The target is a lipocalin-like domain-containing protein from Tenacibaculum.

Target sequence: MKKKAIVIILLWLGCGSAFSQEISTQIIGKWKLKEVGMMGQKGSPLEVFGVAEAYQEYTKPNKFTGFLGEKVTGKFKIDKAANKIEIDVNNESTIFKIKTFTTKNMVLNLKTEEGVITLYYEKVTK

Starting antibody Fv, numbered sequentially along each chain: VH: QVQLVQSGAEVKKPGASVKVSCKASGYISKFPFINWMRQAPGQGLEWMGWIMAGNGRTTYADKFQGRVTFTLDTSISTAYMELSRLRSDDTAVYYCARNDFSKGYSLAYWGQGTLVTVSS VL: DVVMTQSPLSLPVTLGQPASISCRSSQSLQSYLGRTYLHWYLQKPGQSPQLLIYLVSKRASGVPDRFSGSGSGTDFTLKISRVEAEDVGVYYCMQYSFSSITFGQGTKLEIK

A model of the two together, with the target as the first chain:
Amino acid sequence: MKKKAIVIILLWLGCGSAFSQEISTQIIGKWKLKEVGMMGQKGSPLEVFGVAEAYQEYTKPNKFTGFLGEKVTGKFKIDKAANKIEIDVNNESTIFKIKTFTTKNMVLNLKTEEGVITLYYEKVTK
Amino acid sequence: QVQLVQSGAEVKKPGASVKVSCKASGYISKFPFINWMRQAPGQGLEWMGWIMAGNGRTTYADKFQGRVTFTLDTSISTAYMELSRLRSDDTAVYYCARNDFSKGYSLAYWGQGTLVTVSS
Amino acid sequence: DVVMTQSPLSLPVTLGQPASISCRSSQSLQSYLGRTYLHWYLQKPGQSPQLLIYLVSKRASGVPDRFSGSGSGTDFTLKISRVEAEDVGVYYCMQYSFSSITFGQGTKLEIK
């Protein structure tokens, strides 16, 4: 009984030894837009959107704040199984596909009718 | 300031081609779109498509797909629109225009227009 | 494809009176993070079109404050609080997407 319980605990700890931080926890904070990929090129937010600064901010439990020359507030939902972030602003949803996610960097794809826009975010420290 | 200067008026016969130039002055980023529109006599504006200055990628409106070609000569800051197999209903003023990214990709800079007349 | 429908197509106005032009899209124009790429142009007689209003409601440089734009989703309006003689011409709404541009049919404003 105790040996089987120890083996089960060790197997559980072994299965849990690769603790992946959930995207829902790690996404909390402010992310500065560094680059935008569009039509086979990369450019700054100034070159692509005409803005000096752009960011996304995620606040618990589900508050989203975006800035692209104008500040907007809405709600976010993360679908971890599909690697998607859904942003709802004024009852219109925008879905981002998560291409890359680390503690410091987030790369999102936004699908449009004629192509994909790739957004390269860096997490703001402090 | 950005200025767009187009080539002069053209008279063409049905079945011919026309090539209109659009020379830009001022800064060109890798994300400018050079748009082409036309306006038949007494009619509204019709978008024909765009070309992206940084890589030459083109998008053509469905109506013109297969008949129109956009090109760039970046060494002289000039965009070209060529329309082939001309018909009399291609008679129009043709405009080039560039987006202003700081104004939501609005067409803030327009050429003076090029009249193309297609008649027998 | 997005279809842009303007109303009215002909707009005779008495000098000094207000004018209003409607623009309707076949689908919502809200795009990246709530931005709405809806713009208005004025083409004066014999001239190239010129930018009047961008991003629904922002006046282009040099545009008098008697011009205002509003709307959201699929319904947009351009207003002139007091029409002047220099306002004569054809007004176009335009949608921008990252794939295409579509103009409304135009509204011809004339002084009656």
């Amino acid at each position: 009984m105790k040996k089987k319980a120890i083996v089960i605990i060790l197997l559980w700890l072994g299965c849990g030894s690769a603790f992946s931080q959930e995207i829902s926890t790690q996404i909390i904070g402010k992310w500065k837009l560094k680059e935008v990929g569009m039509m086979g090129q990369k450019g700054s937010p100034l070159e692509v959107f005409g803005v000096a600064e752009a960011y996304q901010e995620y606040t618990k439990p589900n508050k989203f704040t975006g800035f692209l020359g104008e500040k907007v507030t809405g709600k976010f939902k993360i679908d971890k199984a599909a690697n998607k972030i859904e942003i709802d602003v004024n009852n219109e949803s925008t879905i981002f596909k998560i291409k890359t996610f680390t503690t410091k960097n987030m790369v999102l794809n936004l699908k449009t009718e004629e192509g994909v826009i790739t957004l390269y975010y860096e997490k703001v420290t402090k | 300031q950005v200025q767009l200067v187009q080539s002069g008026a053209e008279v063409k016969k049905p079945g011919a081609s026309v090539k209109v130039s659009c020379k830009a002055s001022g800064y060109i980023s890798k994300f400018p779109f050079i748009n082409w529109m036309r306006q038949a006599p007494g009619q509204g504006l019709e978008w024909m498509g765009w070309i992206m200055a940084g890589n030459g990628r083109t998008t053509y409106a469905d109506k013109f797909q297969g008949r129109v070609t956009f090109t760039l000569d970046t060494s002289i800051s000039t965009a070209y629109m060529e329309l082939s197999r001309l018909r009399s209903d291609d008679t129009a003023v043709y405009y080039c225009a560039r987006n202003d990214f700081s104004k939501g990709y609005s067409l803030a800079y327009w050429g003076q227009g090029t009249l193309v007349t297609v008649s027998s | 494809d997005v279809v842009m429908t303007q109303s009215p197509l002909s707009l005779p106005v008495t000098l000094g009176q207000p004018a209003s032009i409607s623009c309707r899209s076949s689908q919502s124009l809200q795009s990246y993070l709530g931005r709405t790429y809806l713009h208005w142009y004025l083409q004066k007689p014999g001239q190239s079109p010129q930018l009047l209003i961008y991003l629904v409601s922002k006046r282009a440089s040099g545009v008098p404050d008697r011009f205002s734009g509003s709307g959201s989703g699929t319904d947009f309006t351009l207003k002139i609080s007091r029409v002047e003689a220099e306002d004569v011409g054809v007004y176009y709404c335009m949608q921008y997407s990252f794939s295409s541009i579509t103009f409304g049919q135009g509204t011809k404003l004339e002084i009656k």

All structures and binding outcomes here are predictions, with no affinity measurements behind them.

The first variant changes VH Gly54 to Lys, and its predicted interface is worse than that of the starting design, which remains our baseline. The glycine sits in CDR-H2 and only grazes target Gln41. The lysine variant has no reliable pose, so we can only suppose that a long side chain suits this turn poorly.

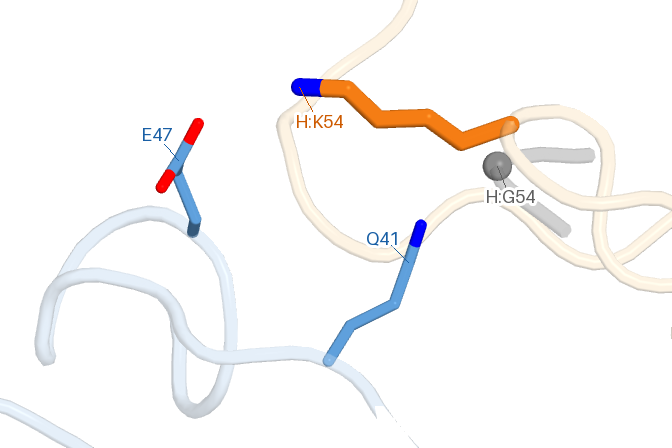
VH Gly54 to Lys, overlaid on the earlier pose near target Gln41 and Glu47, with the old residue gray, the new one orange and the target blue. Only one of the repeated predictions is pictured each time, with dashes for its possible hydrogen bonds; some don't hold up in repeat predictions, and the text doesn't count them.

With VH Phe101 to Tyr and VH Ser102 to Tyr, both in CDR-H3, the binder loses a great deal of predicted affinity. In the baseline, Phe101 rests against target Glu47 and Ser102 just reaches target Gly50. The extra bulk may be hard to fit beside the short target helix at residues 46 to 49, but the variant's placement is uncertain and neither tyrosine can be blamed separately.

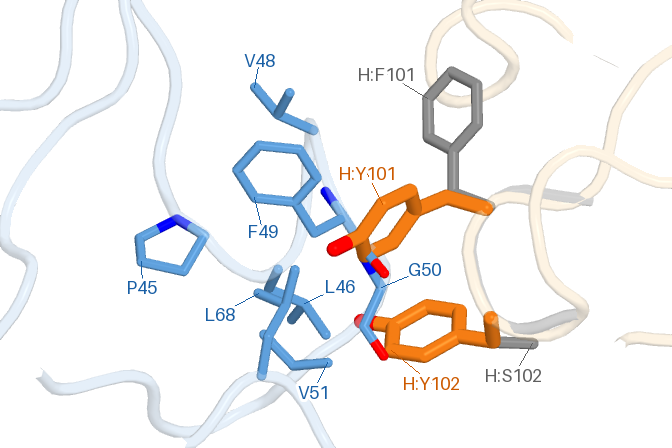
VH Phe101 to Tyr and Ser102 to Tyr, overlaid on the earlier pose, with target Leu46, Val48, Phe49 and Gly50 among the residues drawn.

Changing VH Lys30 to Gly in CDR-H1 gives a variant expected to bind less strongly than the baseline. The lysine hydrogen-bonds to the backbone of target Lys42. Glycine could give up that bond and loosen the loop as well, though there is no dependable pose to confirm either.

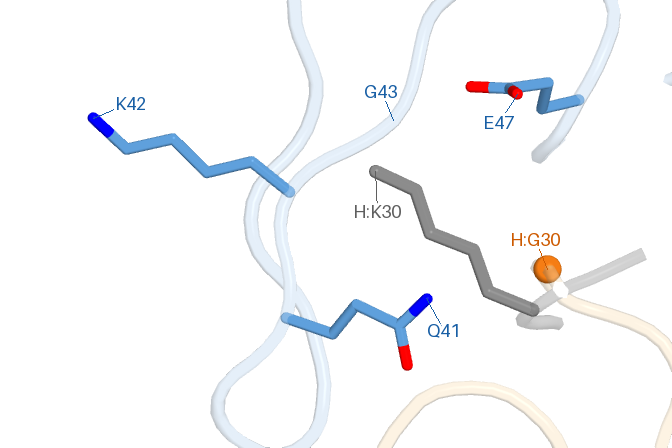
VH Lys30 to Gly beside target Gln41, Lys42, Gly43 and Glu47.

Carrying VH Phe33 to Tyr and VL Arg35 to Gly, the Fv is predicted to bind far worse. Phe33 in CDR-H1 contacts target Met39, while Arg35 in CDR-L1 lies against target Leu68. One mutation adds a hydroxyl at a nonpolar contact and the other removes a side chain entirely. Either could be costly, and the modelled complex is too uncertain to say more.

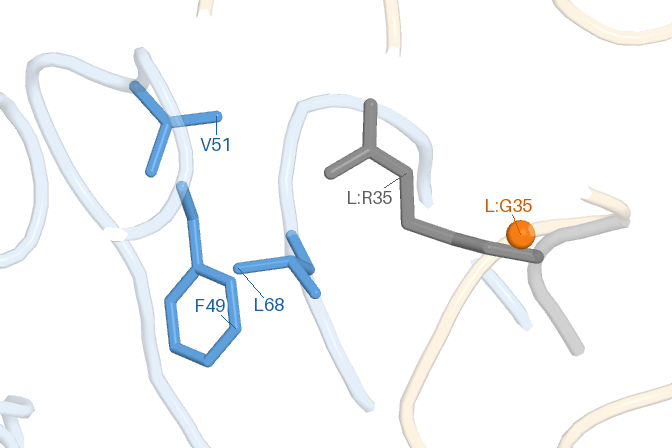
VL Arg35 to Gly, overlaid on the earlier pose near target Phe49, Val51 and Leu68.

Once VH Asn55 to Thr is introduced, the Fv becomes a weaker binder in the prediction. This CDR-H2 asparagine hydrogen-bonds to the backbone of target Met39 and leans on target Gln41. No clear pose emerges for threonine, but it branches earlier and holds its polar group closer to the main chain, so it may not reach the same partner.

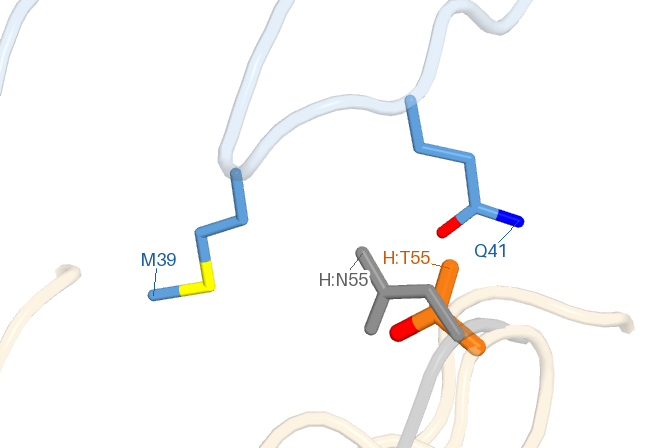
VH Asn55 to Thr with target Met39 and Gln41.

For VL Phe98 to Arg, the computed interface is far worse than the baseline's. From CDR-L3, the phenylalanine sits against target Met38, Phe49 and Ile117, a thoroughly hydrophobic patch. The arginine variant cannot be placed reliably, but burying a charge among those side chains would probably be expensive.

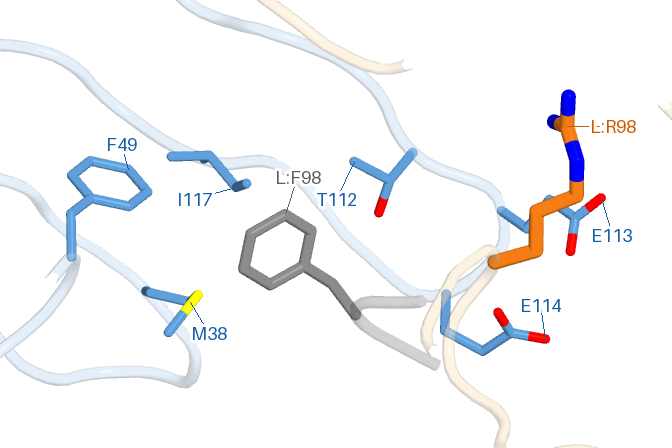
VL Phe98 to Arg, overlaid on the earlier pose near target Met38, Phe49, Glu114 and Ile117.

The VL Gln30 to Asn variant suffers a large loss of predicted affinity. Gln30, in CDR-L1, lies against target Glu92, and asparagine offers the same amide on an arm one methylene shorter. Reach may matter, but with no trustworthy pose for the variant, that contact hardly explains so large an effect.

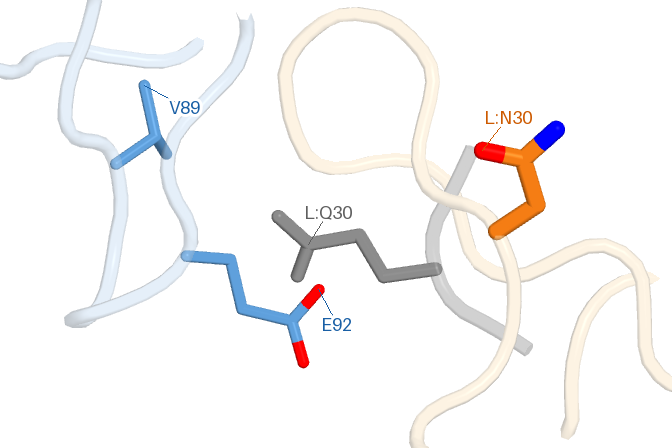
VL Gln30 to Asn with target Val89 and Glu92.

Pairing VH Met52 to Leu with VH Phe101 to Val gives a variant expected to bind far more strongly, and both mutations pass into the new baseline. In CDR-H2, Leu52 keeps the methionine's contact with target Met39 and adds target Gln41. Val101 trades the ring's packing against target Glu47 for light touches along target Leu46 to Gly50.

Elsewhere, VH Lys30 now meets target Gln41 and VL Ser99 hydrogen-bonds to the backbone of target Glu114, while VL Gln30 leaves target Glu92 and VL Tyr32 leaves target Phe49 and Leu68. A smaller residue beside the helix may let the Fv seat better, although this variant alone cannot divide the credit.

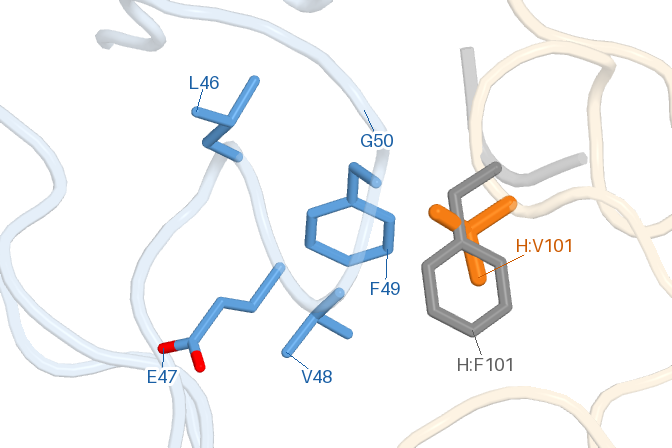
VH Phe101 to Val alongside target Leu46 through Gly50.

Carrying VH Val101 to Phe and VL Leu33 to Phe, the Fv is predicted to bind far worse than this baseline. Leu33, in CDR-L1, nestles against target Phe64, Leu68 and Phe96, and Val101 skims the target helix. A ring could crowd either site, but no convincing pose shows which.

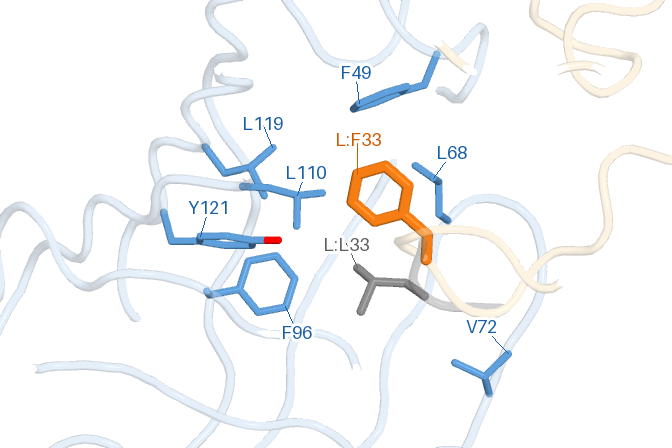
VL Leu33 to Phe among target residues including Phe49, Leu68, Phe96 and Tyr121.

Once VH Val101 to Tyr is introduced, the modelled binder becomes much weaker. Tyrosine presses on target Glu47, Val48 and Gly50, which valine only brushed, yet VH Phe31 loses target Glu47 and VL Phe98 loses target Phe49. An unfavorable approach of VL Asp1 to target Glu113 also disappears, evidently without compensating. The ring seems to gain its own contacts at the expense of other residues.

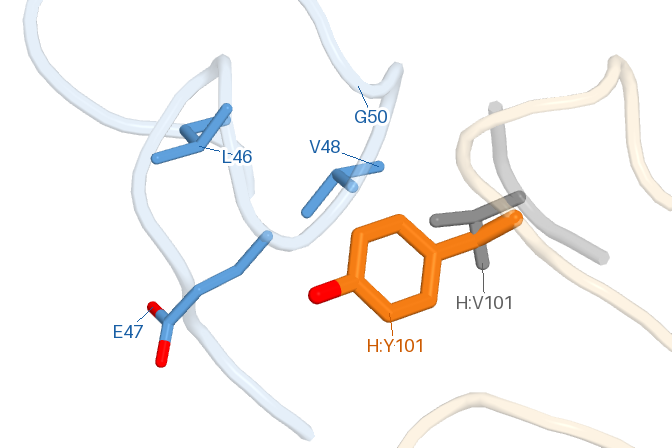
VH Val101 to Tyr with target Leu46, Glu47, Val48 and Gly50.

With VL Leu33 to Ile, the predicted interface is about equal to the baseline's, so leucine stays. Isoleucine keeps target Phe64 and exchanges target Leu68 and Phe96 for Gly66. Nearby, VL Gln30 gains packing against target Val89 and hydrogen bonds to its backbone and to target Asn90. The loop appears to accommodate a reshaped aliphatic side chain, with gains and losses roughly cancelling.

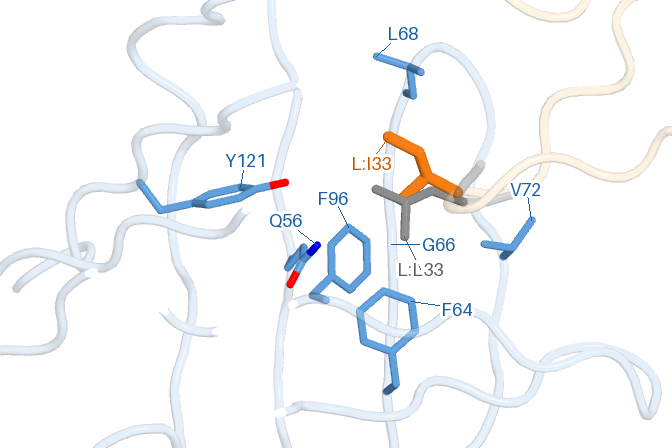
VL Leu33 to Ile among target residues including Phe64, Gly66, Leu68 and Phe96.

The VH Val101 to Phe variant, with no other mutation, loses much of its predicted affinity. The ring settles on target Val48, and VL Ser99 loses its bond to the backbone of target Glu114. VL Gln30 gains hydrogen bonds to target Val89 and Asn90, and VL Tyr32 recovers target Phe49, so the contacts alone do not explain the drop. Still, this reversion isolates position 101: with VH Leu52 present, valine is strongly preferred. It also means the earlier pairing with VL Phe33 tells us little about that VL position.

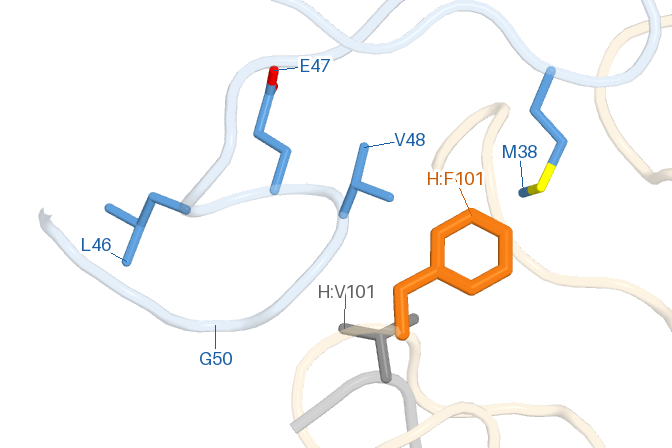
VH Val101 to Phe with target Met38, Leu46, Glu47, Val48 and Gly50.

The VH Phe31 to Asn variant is expected to bind far less strongly than the baseline. This CDR-H1 ring spans target Met38, Gln41, Lys42, Gly43, Glu47 and Val48, bridging strand and helix. With asparagine, the Fv takes a different pose in which residue 31 contacts only target Leu46. The broad aromatic surface probably helps fix the binder's orientation.

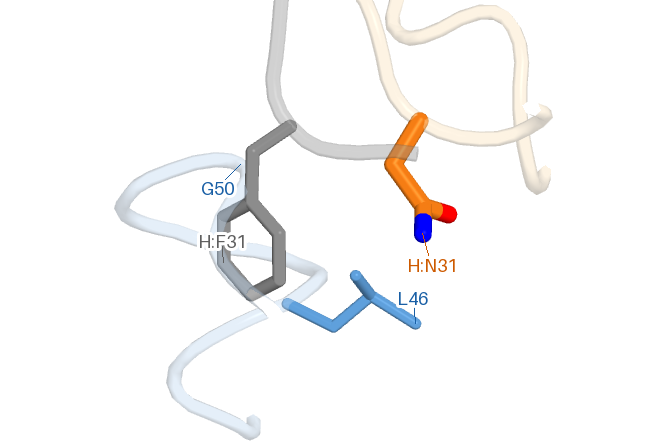
VH Phe31 to Asn near target Leu46 and Gly50, with the old binder overlaid on the new pose.

Carrying VL Ser28 to Arg and VL Leu33 to Ser, both in CDR-L1, the Fv binds far worse in the prediction. Ser28 hydrogen-bonds to target Glu92, and Leu33 covers target Phe64, Leu68 and Phe96. Arginine complements the glutamate's charge but may be too long, while serine offers little to a hydrophobic patch. The variant has no settled pose, and the two effects cannot be separated.

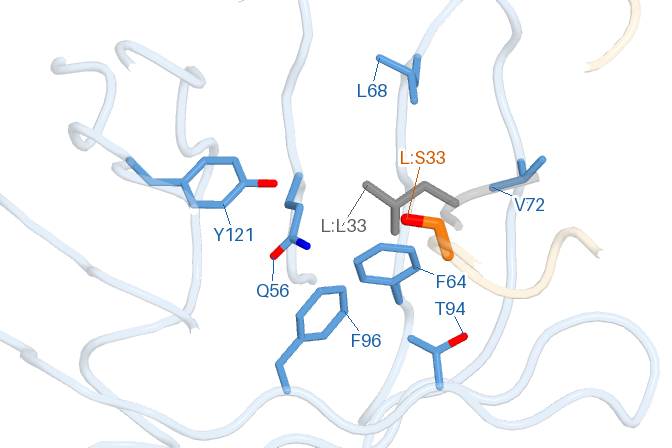
VL Leu33 to Ser among target residues including Phe64, Leu68, Val72 and Phe96.

Once VH Lys103 to Gly is introduced in CDR-H3, the Fv is predicted to become a tighter binder, and this variant is now the baseline. Neither residue makes a steady contact with the target, so the effect looks indirect. VH Val101 now packs against target Val48 and Phe49, and VH Arg57 gains a hydrogen bond to the backbone of target Met39, while VL Arg35 loses one to the backbone of target Leu68. Glycine's conformational freedom may let the loop lie closer to the helix.

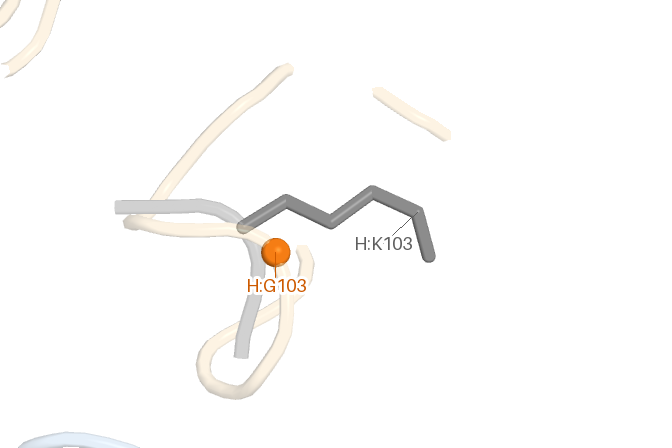
VH Lys103 to Gly, with no target residue near enough to draw.

For VH Val101 to Glu together with VH Tyr105 to Val, the computed interface is far worse than the baseline's. Glutamate gives up valine's packing against target Val48 and Phe49 and merely grazes target Leu46, Gly50 and Val51. Position 105, also in CDR-H3, loses its hydrogen bond to the backbone of target Val48 and keeps no steady contact.

The pose shifts, and VH Lys30 lets go of target Gln41 and Lys42, although VL Leu33 gains target Phe96 and VL Arg35 regains its bond to target Leu68. Both mutations plausibly loosen the hold on the helix, in unknown shares.

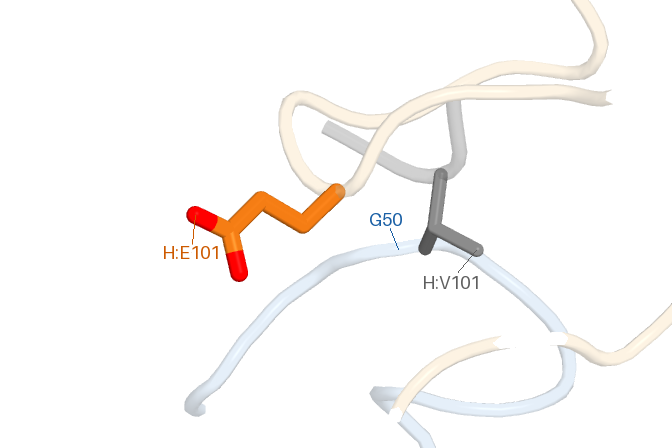
VH Val101 to Glu near target Gly50, with the old binder overlaid on the new pose.

The best design therefore carries VH Met52 to Leu, VH Phe101 to Val and VH Lys103 to Gly, with VL unchanged. It is predicted to bind far better than the starting Fv, and its interface is modelled with confidence.

Final sequence: VH: QVQLVQSGAEVKKPGASVKVSCKASGYISKFPFINWMRQAPGQGLEWMGWILAGNGRTTYADKFQGRVTFTLDTSISTAYMELSRLRSDDTAVYYCARNDVSGGYSLAYWGQGTLVTVSS VL: DVVMTQSPLSLPVTLGQPASISCRSSQSLQSYLGRTYLHWYLQKPGQSPQLLIYLVSKRASGVPDRFSGSGSGTDFTLKISRVEAEDVGVYYCMQYSFSSITFGQGTKLEIK

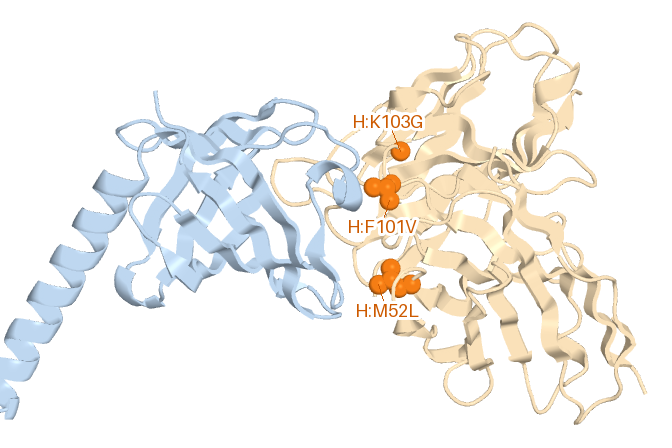
The whole final complex, with the target pale blue, the binder pale orange and the side chains that differ from the start as orange spheres.

Taken together, the predictions favor hydrophobic anchors bordered by hydrogen bonds, many to the target's backbone. Around target Met38 to Gly43, they favor an aromatic at VH 31, with VH Lys30 and Asn55 supplying polar contacts. VH Phe33, Leu52 and Arg57 surround target Met39, though none was tested alone. Beside the target helix, they favor a compact nonpolar residue at VH 101 and glycine at VH 103, with VH Tyr105 retained to bond to the backbone of target Val48.

On VL, the favored design sets Phe98, Tyr32 and a leucine or isoleucine at 33 against the target's hydrophobic surface. VL Ser28 and Gln30 engage target Val89, Asn90 and Glu92, and VL Lys58 forms a salt bridge with target Glu70. The predictions argue against aromatic bulk at VH 101, lysine at VH 54, arginine at VL 98 and a small polar residue at VH 31, and against shortening the polar side chains at VH 30, VH 55 and VL 30.